# Recognition of a PaaI family thioesterase by a minibinder

The target is a PaaI family thioesterase from an uncultured Christiangramia species. Its site combines a strand, which offers backbone hydrogen bonds, with neighbouring loops and a largely nonpolar helical surface.

Target sequence: MYNFGFSVQPVRVLLPYREELVRDIRRSRWHGGVIDLIMDSVGGMVGIANFNSKEYKSATIDLRIHYLQGVKAFDLIVEGNLVHLGNRLMVTSMQAFQEGQLVAEGKVVYNIIKSKS

Starting binder, 71 residues: DRELLLYLERRAQASKDGDIEAEIDPDDPNVVRFRFGDGEAIVYMRGNQLFIILKGKPEKIARFLQILKSQ

Structure prediction before any mutation:
Amino acid sequence: MYNFGFSVQPVRVLLPYREELVRDIRRSRWHGGVIDLIMDSVGGMVGIANFNSKEYKSATIDLRIHYLQGVKAFDLIVEGNLVHLGNRLMVTSMQAFQEGQLVAEGKVVYNIIKSKS
Amino acid sequence: DRELLLYLERRAQASKDGDIEAEIDPDDPNVVRFRFGDGEAIVYMRGNQLFIILKGKPEKIARFLQILKSQ
Repeated sequence: MYNFGFSVQPVRVLLPYREELVRDIRRSRWHGGVIDLIMDSVGGMVGIANFNSKEYKSATIDLRIHYLQGVKAFDLIVEGNLVHLGNRLMVTSMQAFQEGQLVAEGKVVYNIIKSKS
Repeated sequence: DRELLLYLERRAQASKDGDIEAEIDPDDPNVVRFRFGDGEAIVYMRGNQLFIILKGKPEKIARFLQILKSQ
């Protein structure tokens, strides 16, 4: 059941500041899609990190993100943690920080898919 | 073990676009460096934690992460 012997978490990602990120995030949730994509990707990396097979694949089933503060012109740190890893389902939690402040938080649910192509 | 890092390296190299170069750090086998155009990712493990430093333009970072996530 546990291929690595230990869970790999957190997955911690540092994204250095870019002016395009600040402009996208200021007031628009749709232009904040960069943050959505990053959190979804970090959640996927939590899955990859905890699955030792080269045939790991996942598909996002549900993504929920709560923006707690406006994202500012600073580096962004996203941390992902494993909430649940089953045979067919994975749930991760993500938290985004700027200057030590929590600016966004989310959960992503993934379907775990064995290679079938 | 380094199986996770090797998996990430192979997944990045399987990209048909040819934009992603991956290299295991010659001084530290627990560090993998990725380059994607003018972007870079440094991926390493410390204990049970995975660390990723992503640098680049947003669209390049997004494409890199998409390649690692999907397939």

The binder pairs its fourth strand with the target's strand and lays two helices against the helical surface. All structures and outcomes here are computed predictions, with no experimental test behind them. Substitutions are always in the binder, and each trial is built on and compared with the running best.

## The paired strands and their surroundings

Trial 1 makes Leu54Glu in the fourth strand, where leucine rests on target Val13 and shares a backbone hydrogen bond with target Leu14. The predicted effect is strongly negative. No reliable complex emerges, probably because a carboxylate is costly to bury in these nonpolar surroundings.

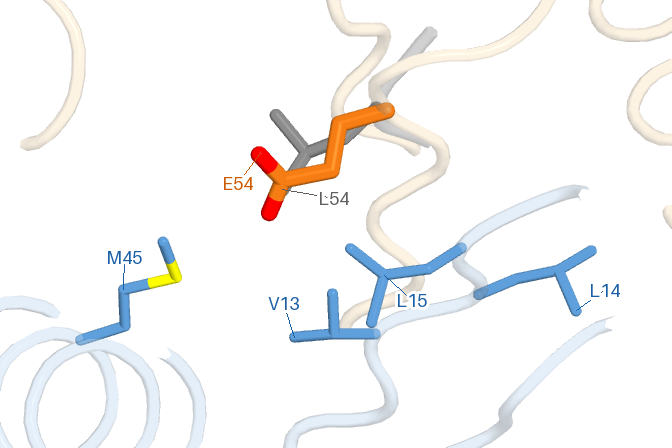
Leu54Glu near target Val13 and Leu14, with the old side chain gray, the new one orange and target residues blue. These views use one predicted model apiece and draw its polar contacts as dashes; some don't hold up in repeat predictions, and the text doesn't count them.

Trial 2, Gln49Leu/Leu50Ala, alters strand residues that touch target Pro10 and Val11, respectively; Leu50 also bonds to the target backbone. The pair has a negative predicted effect, and the binder's placement becomes uncertain. Alanine may cover target Val11 too thinly, though either substitution could be responsible.

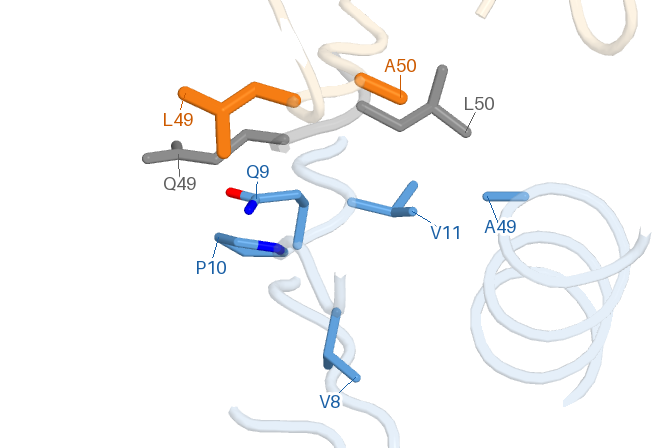
Gln49Leu/Leu50Ala beside target Gln9, Pro10 and Val11.

In trial 3, Asn48His changes a loop residue whose backbone bonds to that of target Gln9. The predicted effect is neutral, so asparagine stays. Histidine keeps the bond and reaches target Phe6, while binder Tyr7 gains contact with target Ser53, all without evident benefit.

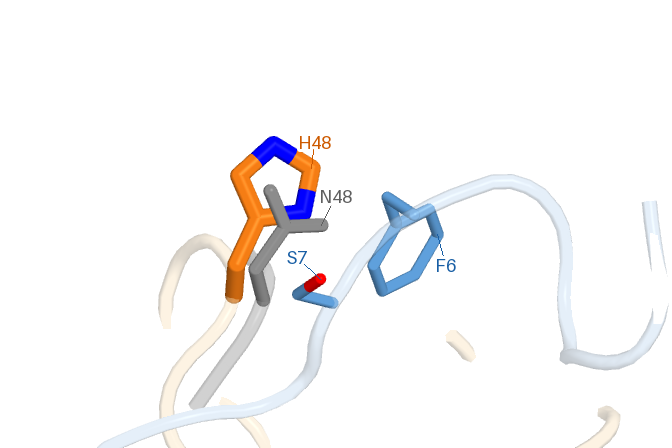
Asn48His with target Phe6 and Ser7.

Trial 4 applies Met45Leu to the binder's third strand, where methionine lies against target Val8. The prediction hardly moves, and methionine is retained. Leucine only grazes the valine, suggesting that this contact contributes little.

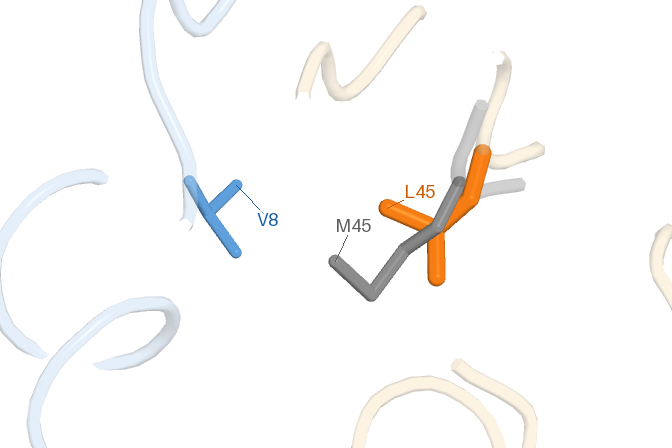
Binder Met45Leu next to target Val8.

Trial 5, Phe51Tyr/Ile52Leu, concerns the residues facing target Arg12 and Val13. Again the predicted effect is neutral, and neither is kept. Tyrosine adds a hydrogen bond to the arginine, perhaps worth little in competition with water, while leucine preserves the packing and backbone pairing.

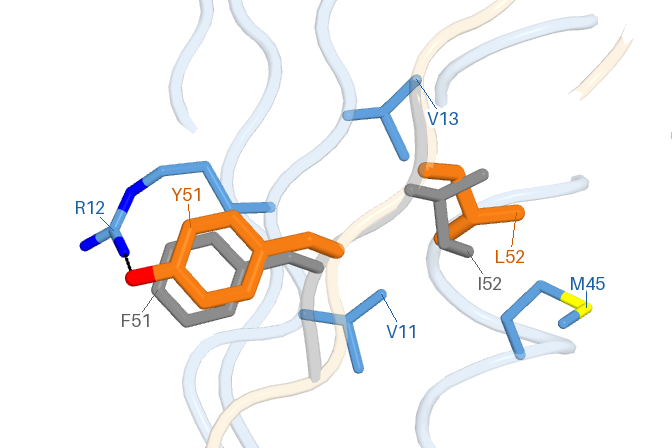
Phe51Tyr/Ile52Leu along target Val11, Arg12 and Val13.

Trial 6, Leu50Phe/Leu68Asn, replaces the strand leucine on target Val11 and a second-helix leucine on target Met45. The predicted effect is negative, with no dependable placement of the binder. Crowding by the ring or a polar amide against methionine could each explain it. The starting design remains the running best.

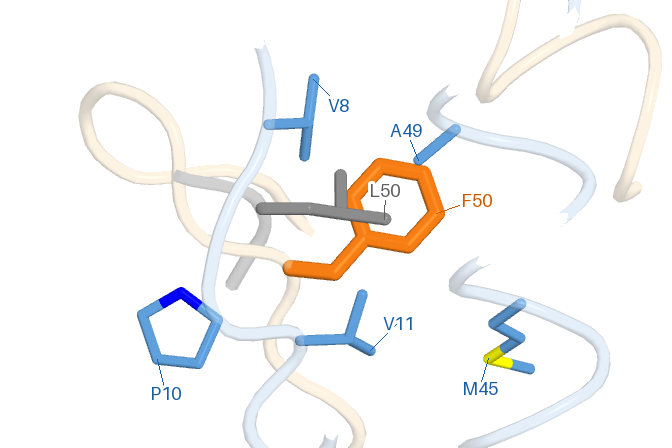
Leu50Phe among target Pro10, Val11 and Met45.

## The helical face around target Ile48

In trial 7, Tyr7Glu replaces a first-helix ring that leans on target Ile48 and Lys54. Here the predicted effect is positive, and the variant becomes the running best. Glutamate only brushes target Ser53 and Lys54, so packing does not explain the gain; attraction to the lysine's charge may.

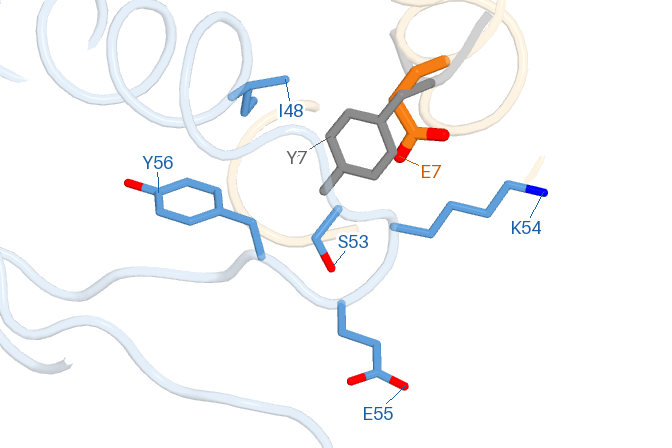
Tyr7Glu near target Ile48, Ser53 and Lys54.

Trial 8 makes Lys69Val in the second helix. The lysine, salt-bridged to target Asp40 in the starting design, now makes only glancing contacts with that residue and others nearby. The substitution has a positive predicted effect and is carried forward. Valine settles against target Ser41, Gly44, Met45 and Ile48, although binder Pro58 loses contact with target Leu21. A compact nonpolar group probably suits the shallow space above the glycine.

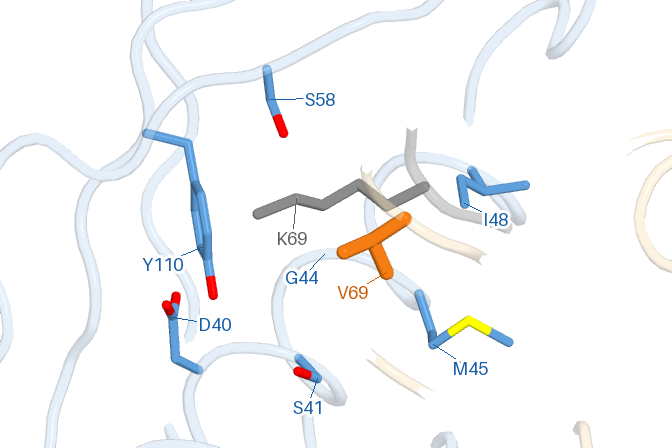
Lys69Val with target Asp40, Ser41, Gly44, Met45 and Ile48.

Trial 9, Val69Tyr, exchanges that newly packed valine for an aromatic residue. Its predicted effect is negative, so valine stays. Tyrosine hydrogen-bonds to target Asp40 and keeps the other contacts except the one with target Met45. As with lysine, reaching the aspartate seems less useful than fitting against the methionine.

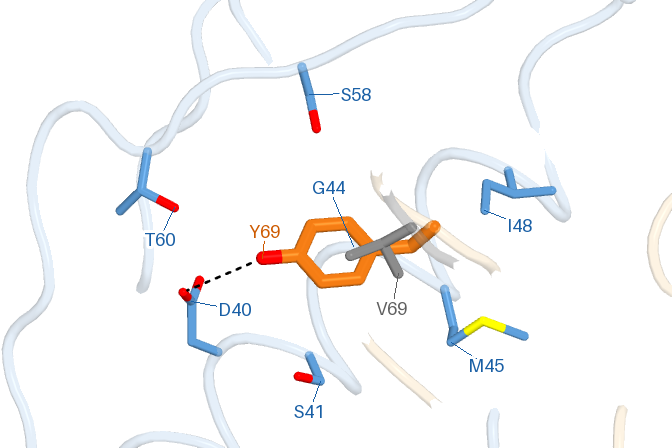
Val69Tyr with target Asp40, Gly44, Met45 and Ile48.

## Where strand and helices meet

Trial 10, Gln49Ser/Leu54Ala, shortens the side chains lying on target Pro10 and Val13. The predicted effect is positive, and both enter the running best. Serine keeps the proline contact and adds a hydrogen bond to the backbone of target Gln9. Alanine gives up the valine contact but preserves the backbone bond to target Leu14. Neither can be credited alone, but the tolerance of alanine suggests that glutamate's difficulty at position 54 is its charge.

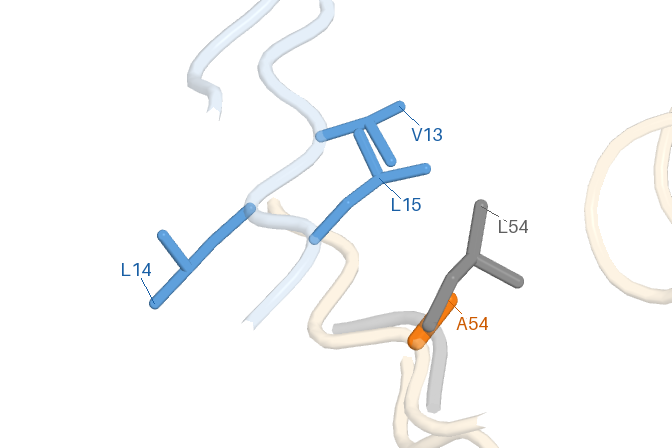
Leu54Ala beside target Val13, Leu14 and Leu15.

Trial 11, Arg11Asn/Leu65Tyr, changes one residue in each helix: the arginine lies on target Ile48, the leucine on target Ser41. A large negative predicted effect follows, and the complex has no trustworthy arrangement. Tyrosine may be too bulky for the leucine's space, or asparagine too short to reach the isoleucine.

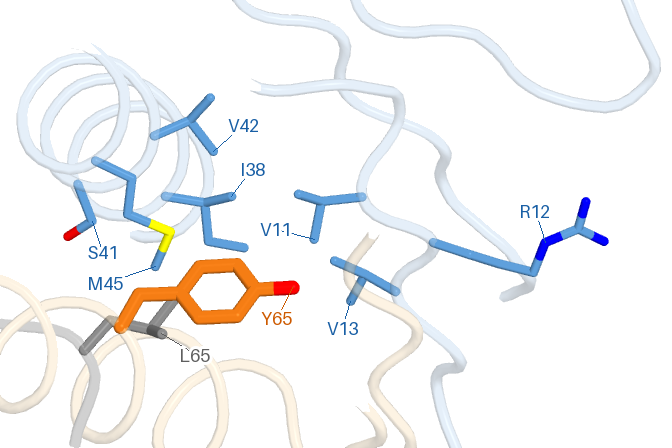
Leu65Tyr among target Val13, Ile38, Ser41 and Met45.

In trial 12, Leu50Phe/Ile53Met alters strand residues that touch target Val11 and Leu14. The predicted effect is strongly negative. Methionine keeps the leucine contact, and phenylalanine reaches both target Val11 and Met45, but its backbone bonds to target Pro10 and Arg12 disappear. Binder Ser49 also leaves the proline. The ring may pry the strands apart, a cost that new helix contacts apparently cannot offset.

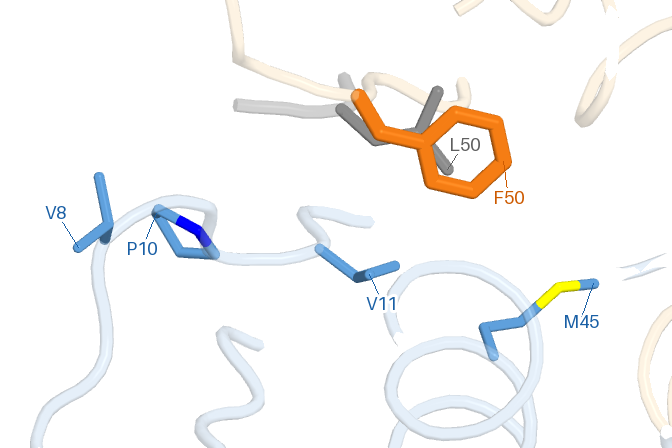
Leu50Phe with target Val8, Pro10, Val11 and Met45.

Trial 13, Glu7Ala/Leu50Phe, removes the glutamate now resting on target Lys54 and again replaces the leucine on target Val11. This pair, too, is strongly negative in the prediction. Alanine merely skims target Ser53. Phenylalanine retains the backbone bonds this time, but binder Ser49 again loses target Pro10, and binder Leu8 shifts from target Met45 to Ile48. Lost charge attraction may contribute. All three designs containing Phe50 lose ground, which suggests a poor fit, although it is never tested alone.

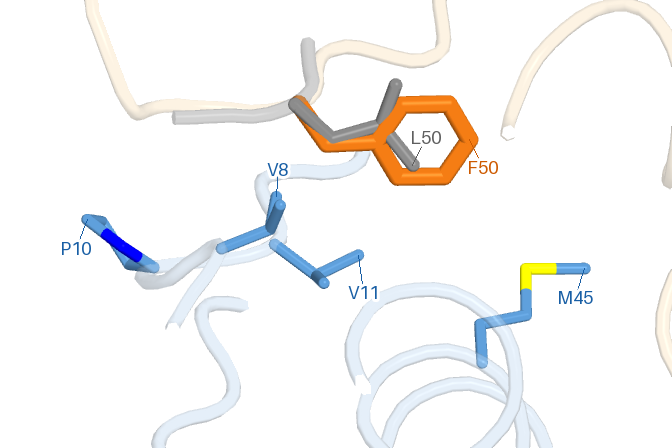
Leu50Phe shown against target Pro10, Val11 and Met45.

## The rim of the interface

Trial 14 is Phe51Asp/Pro58Ile. The phenylalanine lies on target Arg12, while the proline, early in the second helix, now touches target Trp30. Together they have a positive predicted effect and join the running best. Isoleucine nestles among target Leu21, Asp24, Ile25, Val34 and Ile38, and aspartate stays against the arginine; binder Ser49 loses its hydrogen bond to target Gln9. Filling a mostly hydrophobic pocket is a plausible source of the gain, as is placing a negative charge beside arginine, and the trial does not separate them.

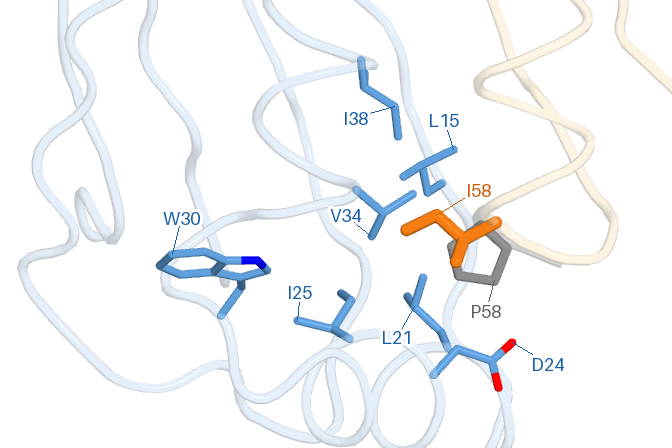
Pro58Ile among target Leu21, Ile25, Trp30, Val34 and Ile38.

Trial 15 tests Arg11Gln alone, at the first-helix contact with target Ile48. The predicted effect is negative, and arginine stays. Glutamine scarcely reaches target Ile48 and Ser53, suggesting that arginine's long aliphatic stem provides useful packing. Elsewhere, binder Asp51 gains a salt bridge to target Arg12, but binder Ile58 loses target Leu21 and binder Glu59 approaches the like charge of target Asp24, so the cost may not be purely local.

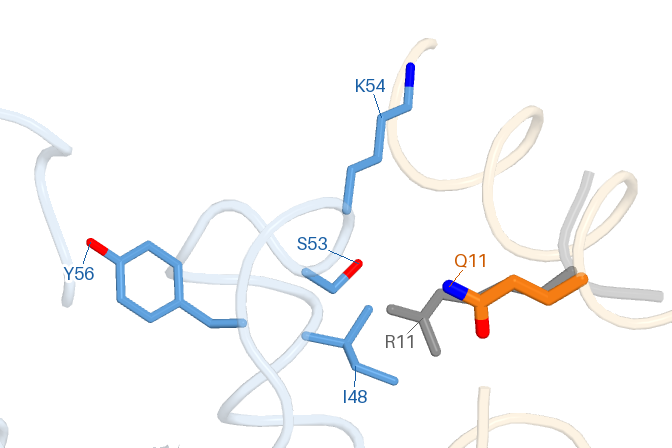
Arg11Gln near target Ile48 and Ser53.

Trial 16, Asn48Ser, revisits the loop residue paired with the backbone of target Gln9. The prediction is essentially unchanged, and the running best stands. Serine keeps that bond and adds another through its side chain. With asparagine, histidine and serine faring alike, this position seems to act mainly through its backbone.

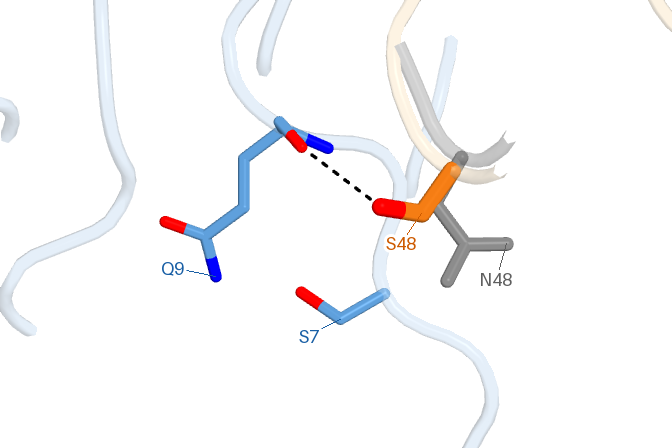
Asn48Ser beside target Ser7 and Gln9.

## The whole interface

The overall best is the design from trial 14, carrying Tyr7Glu/Gln49Ser/Phe51Asp/Leu54Ala/Pro58Ile/Lys69Val. Relative to the start, the combined predicted effect is strongly positive, and the interface is modelled with confidence.

Final sequence: DRELLLELERRAQASKDGDIEAEIDPDDPNVVRFRFGDGEAIVYMRGNSLDIIAKGKIEKIARFLQILVSQ

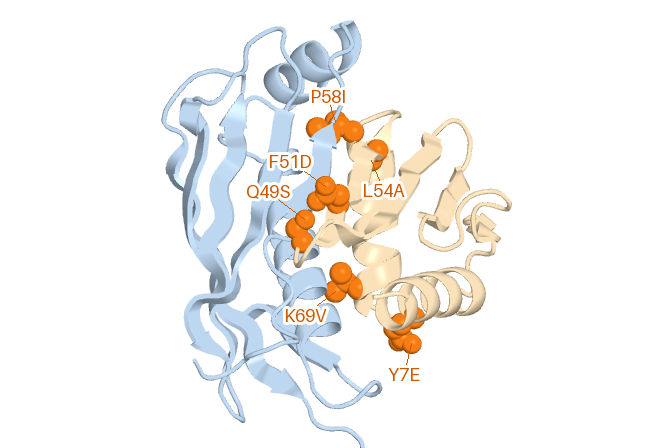
The final complex, with the target pale blue, the binder pale orange and side chains that differ from the start as orange spheres.

The predictions favor a binder that pairs with the target backbone from Gln9 to Leu14, using binder positions 48, 50, 52 and 54. Along this stretch they favor leucine at 50, accept isoleucine or leucine at 52, and tolerate several polar residues at 48. Small side chains at 49 and 54 are favored as a pair.

On the helical surface, the predictions favor compact valine at binder position 69, alongside binder Leu8, Leu65 and Leu68, which cover target Ser41 and Met45. They also favor binder Ile58 in the pocket by target Ile25 and Val34, together with binder Asp51 beside target Arg12. The first helix does best with glutamate at 7, near target Lys54, and a long arginine at 11, on target Ile48.

The clearest binder choices to avoid are glutamate at 54, lysine or tyrosine at 69, and glutamine at 11. Paired substitutions also cast doubt on phenylalanine or alanine at 50, tyrosine at 65 and asparagine at 68. Across the site, the predictions appear to reward intact strand pairing and well-sized nonpolar side chains more reliably than extra side-chain hydrogen bonds.